# Nanobody edits against a STAS domain-containing protein

The target is a STAS domain-containing protein from a Planctomycetota bacterium, and the sequence used may be a single domain of it. The site considered here spans helices and adjoining loops.

Target sequence: MGNVANWQREKRLNIPGAALQVAEREHAVVLTVTGEAGLAGLWKSLEPFIETGKKGFVIDLGQMRYLNSTSIAAILTARNRATAHGCRLVVANLTDSIRSVFRILKLERLFDLELGLDAAVQALR

Starting nanobody (VHH) sequence: EVQLVESGGGLVQPGGSLRLSCAASGGFSNSDIFGWFRQAPGKEREFVAAILVVIGYPAYADSVKGRFTISADNSKNTAYLQMNSLKPEDTAVYYCAKLRFGPLTDWGQGTLVTVSS

In silico complex, binder last:
């Protein structure tokens, strides 16, 4: 289960509610989203790990039944900024409904939409 | 709650241009995704273009990329599809759609585009 203690190091931001759980793995950081509020400020959640040298991030969406466009935009923004910092961001455990929206938006060009969590971690190796 | 009204369709010669409009009576939200779809006679409805309004991110079907441009004007609560270099294969009823949740989509009534000499 993820540890949200890292949120307390962000001096200028209110920590979102418990809608995001973080687990560090050997070569990747897994961010498990438990609600759309956890995607607000997603980039800010990644920055401390990038500063410590982490290069790979998994956004686990397995607990999400839908995403609105603001949430999808947050994922895109975080992916683009991560790429600009030499990092990789992947998504995992998409439900069929979320996958369909991603396909409409042609996001399969940016993300592999079929990854389970273990495969997503391995893809970052 | 939201009504979508397409306009701008008509008859145009191959190589011509049209601009379709989709007026959203409930207004635009930063959370909105707008899409254009089309249906030719005897075919299934197919994706044409979509825009993630909050950041202006567009997506296009391969068959229209480079020829069509999707945009949105929040001050007019309207999404647009600029269609250039039109081909007879583009003949279809064009539908504006608002994507809110996974399988849910709000649809307009459609506007006919006919490309023929």
């Amino acid at each position: 289960m993820g540890n949200v203690a890292n949120w307390q190091r962000e001096k200028r931001l209110n920590i979102p509610g418990a809608a995001l759980q973080v687990a560090e793995r050997e070569h990747a950081v897994v961010l498990t989203v438990t609600g759309e509020a956890g995607l607000a400020g997603l980039w800010k959640s990644l920055e401390p790990f990038i500063e410590t040298g982490k290069k790979g991030f998994v956004i686990d969406l397995g607990q999400m039944r839908y995403l609105n466009s603001t949430s999808i935009a947050a994922i895109l923004t975080a992916r683009n900024r991560a790429t600009a910092h030499g990092c990789r961001l992947v998504v995992a455990n998409l439900t069929d409904s979320i996958r369909s929206v991603f396909r409409i938006l042609k996001l399969e060009r940016l993300f592999d939409l079929e990854l389970g969590l273990d495969a997503a971690v391995q893809a970052l190796r | 709650e939201v009504q979508l009204v397409e306009s701008g369709g008509g008859l145009v010669q191959p190589g011509g241009s049209l601009r379709l409009s989709c007026a959203a009576s409930g207004g635009f939200s930063n959370s909105d995704i707008f899409g254009w779809f089309r249906q030719a006679p005897g075919k299934e409805r197919e994706f044409v273009a979509a825009i993630l309004v909050v950041i202006g991110y567009p997506a296009y079907a391969d068959s229209v990329k480079g020829r069509f441009t999707i945009s949105a004007d929040n001050s007019k609560n309207t999404a647009y599809l600029q269609m250039n270099s039109l081909k007879p294969e583009d003949t279809a009823v064009y539908y504006c759609a608002k994507l809110r949740f996974g399988p849910l989509t709000d649809w307009g009534q459609g506007t006919l585009v006919t490309v023929s000499s």

All structures and binding effects described here are computed, and none has been measured. Numbering runs sequentially along each chain and follows no antibody scheme. Each design is made from, and compared with, the best one so far, called the working design. The starting nanobody cannot be placed on the target with confidence.

## S31D

Adding S31D to the binder should make binding tighter. The complex now takes a defined arrangement, in which Asp31 of CDR1 rests against target Asn68 and hydrogen-bonds to Asn68 and Thr70, while its backbone pairs with that of target Ser69. A carboxylate is a good acceptor for amide and hydroxyl groups, so it plausibly anchors CDR1 at this polar patch. S31D is carried forward.

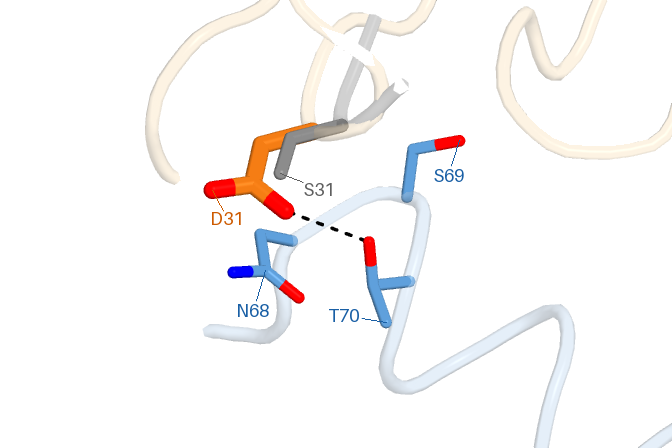
S31D beside target Asn68, Ser69 and Thr70, with the old side chain gray, the new one orange and target residues blue. Only one of the repeated predictions is pictured each time, with dashes for its possible hydrogen bonds; a bond that most other predictions lack is treated as absent in the text.

## V54F

Computationally, the binder carrying V54F binds less well than the working design. Val54 in CDR2 lies against target Ser69, and with phenylalanine there is no reliable placement. The ring may be too bulky so close to the target helix. Val54 stays.

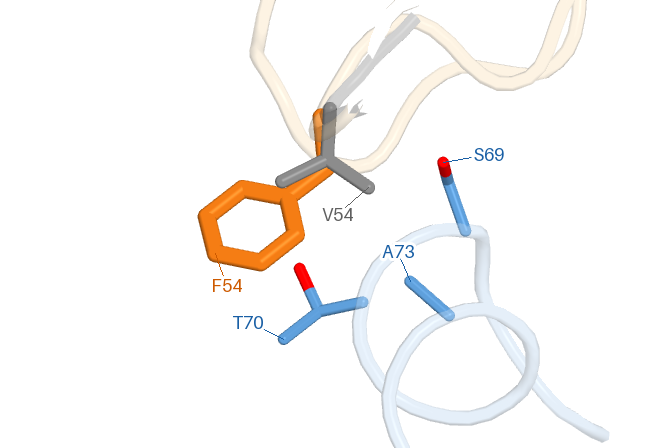
V54F near target Ser69, Thr70 and Ala73.

## A59N

Predicted binding deteriorates after A59N. Ala59 in CDR2 meets target Leu105, whereas the asparagine variant has no well-defined complex. A larger, polar side chain probably fits poorly where a methyl group meets leucine. The edit is dropped.

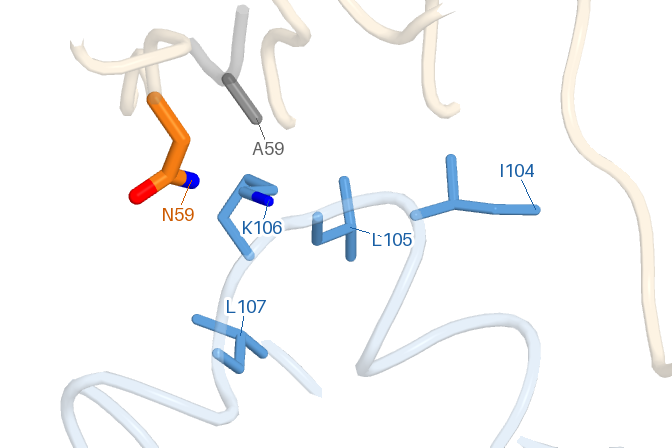
A59N near target Ile104, Leu105, Lys106 and Leu107.

## D32T

Adding D32T should leave binding about the same. Asp32 in CDR1 hydrogen-bonds to target Ser69 through its backbone, while Thr32 only grazes that residue. Binder Asp31 alters its backbone bond to Ser69, and binder Leu52 trades target Ile72 for Ala73. These small shifts may balance out, and the working design is unchanged.

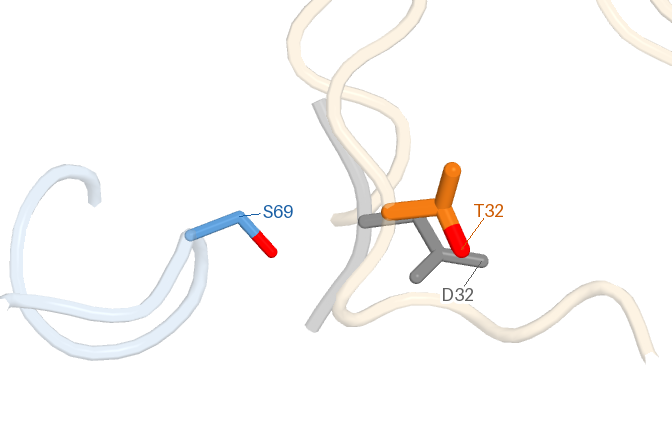
D32T beside target Ser69.

## I33W

The binder carrying I33W is computed to bind far less well than the working design. Ile33 in CDR1 sits against target Ser69 and Leu105, and tryptophan leaves the binding arrangement unresolved. The large indole probably cannot fit into the same space. Ile33 is retained.

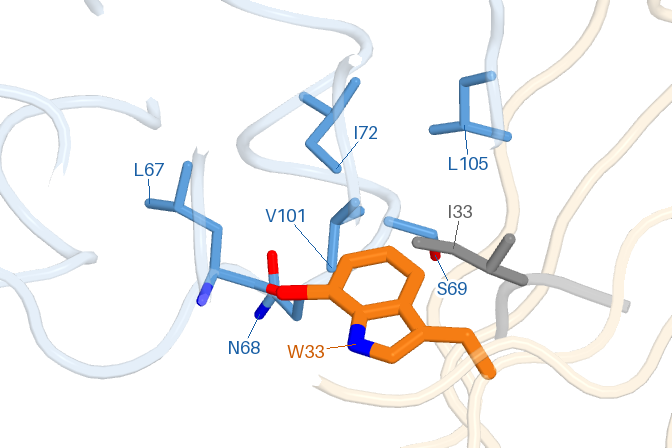
I33W among target Ser69, Ile72, Val101 and Leu105.

## D32N and L99I

Modelled binding improves after D32N and L99I together. Asn32 removes a negative charge while keeping the backbone hydrogen bond to target Ser69. In CDR3, Leu99 has no consistent partner, but Ile99 makes a hydrophobic contact with target Ile104. Elsewhere, binder Leu52 gains target Ala73, and binder Asp31 loses its backbone pairing with Ser69. Isoleucine's different branching may help, but neither edit is tried alone, so the credit cannot be assigned. Both are carried forward.

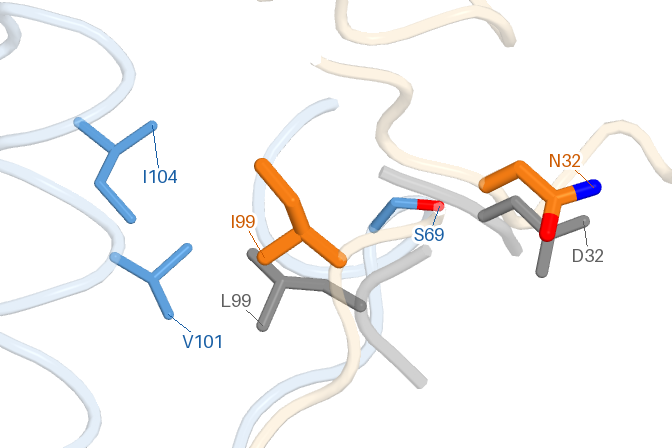
D32N and L99I with target Ser69, Val101 and Ile104.

## Y57L

Adding Y57L should make binding weaker. Tyr57 in CDR2 lies across target Leu76 and Leu107, whereas leucine only brushes Leu76. Although hydrophobic, it seems to lack the reach of the aromatic ring. Binder Asp31 regains its backbone pairing with target Ser69 and binder Phe101 picks up target Ile98, but these gains apparently do not compensate. Tyr57 stays.

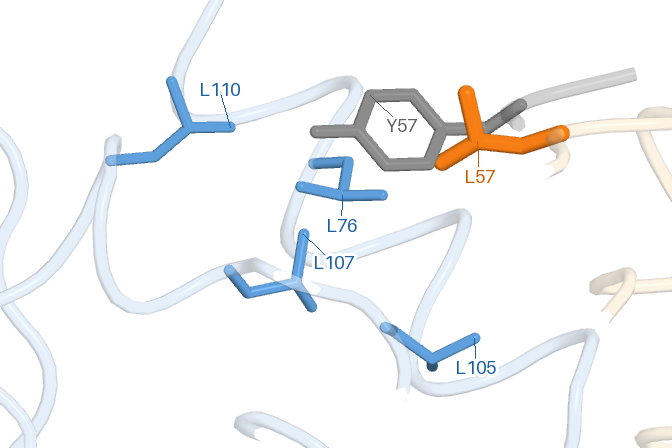
Y57L near target Leu76, Leu105, Leu107 and Leu110.

## I33L

Computationally, the binder carrying I33L compares unfavorably with the working design. Leu33 keeps the contact with target Leu105 but loses the one with Ser69. Leucine and isoleucine are the same size, so this result, alongside I33W, suggests that the position is sensitive to shape as well as bulk. The edit is not kept.

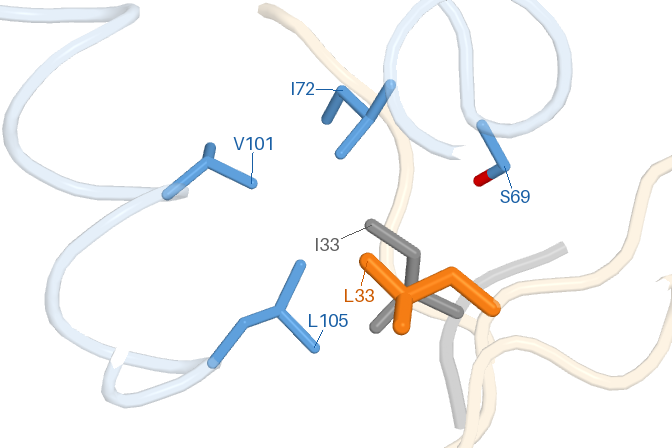
I33L among target Ser69, Ile72, Val101 and Leu105.

## L52F

Predicted binding deteriorates sharply after L52F. Leu52 in CDR2 nestles against Ser69, Ile72 and Ala73 on a target helix, and the phenylalanine variant finds no dependable position. A wider, rigid ring likely disrupts this close fit. Leu52 remains.

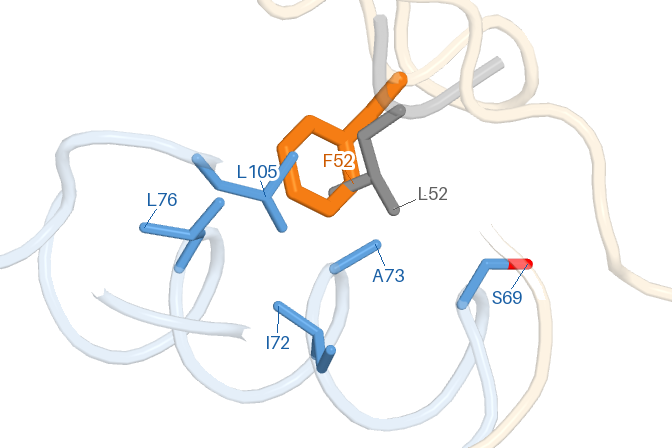
L52F near target Ser69, Ile72, Ala73, Leu76 and Leu105.

## I55Y

Adding I55Y should make binding much weaker. Ile55 in CDR2 contacts target Ala73, and with tyrosine the complex becomes uncertain. Alanine lets a partner approach the helix closely, which may leave little room for a long aromatic side chain with a polar tip. The edit is discarded.

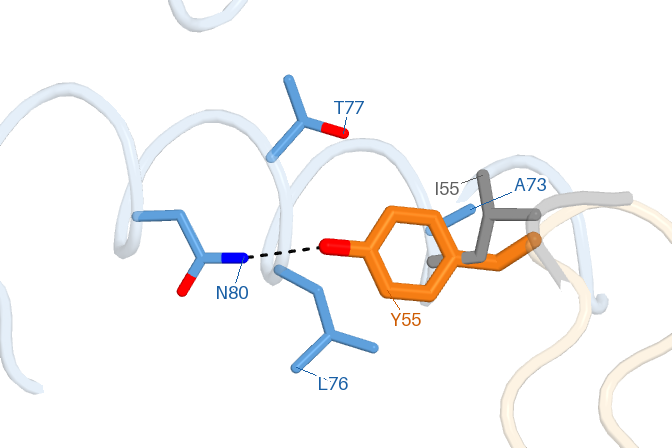
I55Y near target Ala73, Leu76, Thr77 and Asn80.

## Y57G

The binder carrying Y57G is computed to bind far more weakly than the working design. Glycine removes the side chain that spans target Leu76 and Leu107, and no convincing complex remains. The drop exceeds that for Y57L, consistent with a need to cover these leucines, although added loop flexibility could also contribute. Tyr57 is kept.

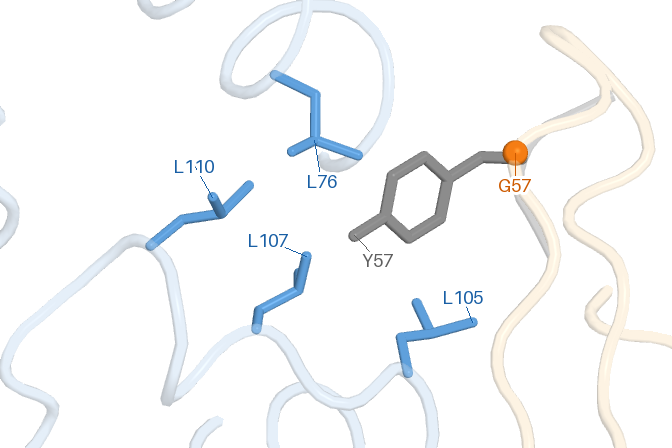
Y57G laid onto the working design's pose, near target Leu76, Leu105, Leu107 and Leu110.

## V54P

Modelled binding improves after V54P. In the current working design, Val54 only skims target Ser69, Thr70 and Ala73. Pro54 settles against Ser69, and binder Phe101 gains contact with target Ile98. Proline is compact and restricts the backbone, so it may steady CDR2 without the crowding suspected for V54F. V54P is carried forward.

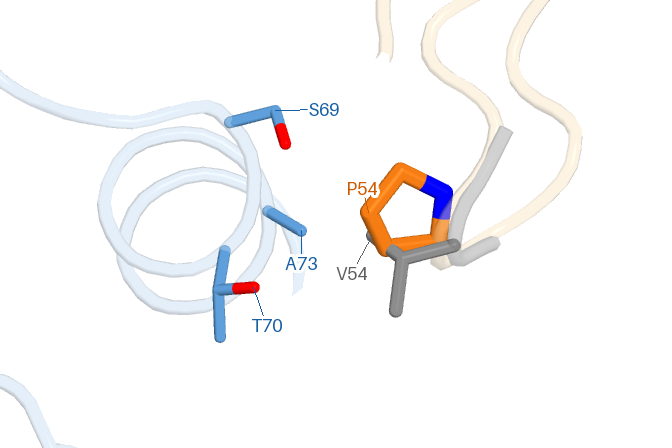
V54P beside target Ser69, Thr70 and Ala73.

## N32S and Y57M

Adding N32S and Y57M together should make binding much weaker. Beforehand, the backbone of binder Asn32 bonds to target Ser69, and binder Tyr57 covers target Leu76 and Leu107. Afterward, the nanobody cannot be reliably positioned. Loss of the ring would fit the other results at position 57, but N32S may share the responsibility. Neither edit is kept.

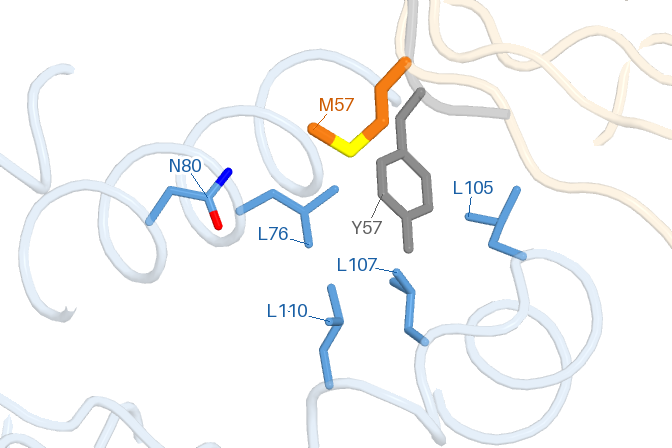
Y57M near target Leu76, Asn80, Leu105, Leu107 and Leu110.

## F101L and G102T

Computationally, the binder carrying F101L and G102T binds less well than the working design. Phe101 in CDR3 touches target Tyr66, Leu67, Ile72, Ser97, Ile98 and Val101, of which leucine keeps only Tyr66. Binder Gly102 lightly contacts target Ser97, while threonine has no persistent partner. Contacts lost without replacement, or a loop constrained by losing glycine, could explain the decline. Both edits are dropped.

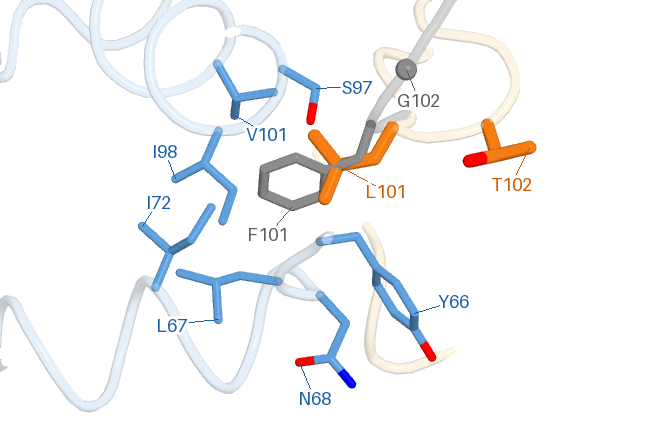
F101L and G102T among target Tyr66, Leu67, Ile72, Ser97, Ile98 and Val101.

## F101S

Predicted binding improves after F101S. Serine gives up the ring's contacts with target Tyr66 and Ile72 but stays against Ile98 and Val101. Its hydroxyl hydrogen-bonds to the backbone of target Leu67, and its own backbone bonds to target Ser97. Binder Pro103 now meets target Tyr66, and binder Pro54 reaches target Ala73. A small polar residue may let CDR3 seat closely while supplying a side-chain hydrogen bond that neither phenylalanine nor leucine can offer. F101S is carried forward.

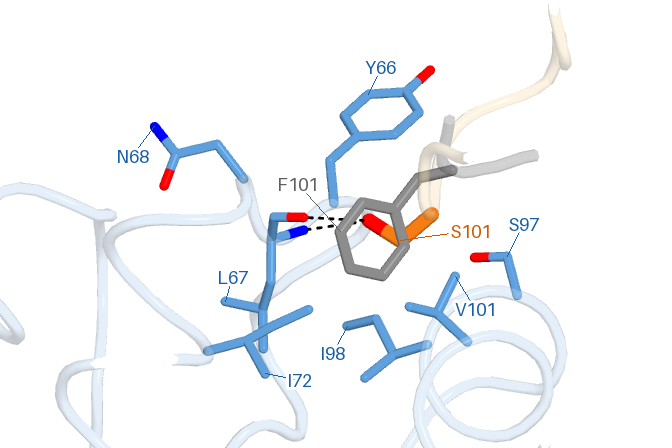
F101S among target Tyr66, Leu67, Ile72, Ser97, Ile98 and Val101.

## The design with S31D, D32N, V54P, L99I and F101S

The best design overall combines these five edits. It is predicted to bind far better than the starting nanobody, and its interface is modelled with confidence.

Final sequence: EVQLVESGGGLVQPGGSLRLSCAASGGFSNDNIFGWFRQAPGKEREFVAAILVPIGYPAYADSVKGRFTISADNSKNTAYLQMNSLKPEDTAVYYCAKIRSGPLTDWGQGTLVTVSS

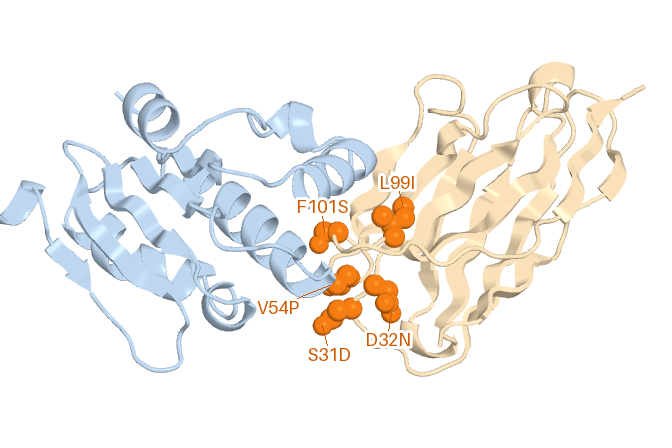
The final complex, with the target pale blue, the binder pale orange and the side chains that differ from the start as orange spheres.

## What this target wants from a binder

The predictions favor small hydrogen-bonding residues facing the target stretch from Leu67 to Thr70. On the binder, Asp31 bonds to target Thr70, the backbones of Asp31 and Asn32 engage target Ser69, and Ser101 links target Leu67 and Ser97. At binder position 101, these directed bonds appear to be worth more than broad aromatic contact.

Along the target's hydrophobic surface, the predictions favor closely fitted nonpolar side chains. Binder Ile33, Leu52 and Ala59 gather around target Leu105, while binder Leu52, Pro54 and Ile55 follow the helix from Ser69 to Leu76. Binder position 57 does best with tyrosine, whose ring reaches target Leu76 and Leu107. Binder Ile99, supported only in combination with Asn32, joins framework Phe47 at target Ile104. Framework Asp62 forms a salt bridge with target Arg109, and framework Lys65 brings a like charge near it, but no edit tests these framework positions.

The predictions argue against bulky aromatics at binder positions 33, 52, 54 and 55, against leucine at 33 and asparagine at 59, and against shrinking Tyr57.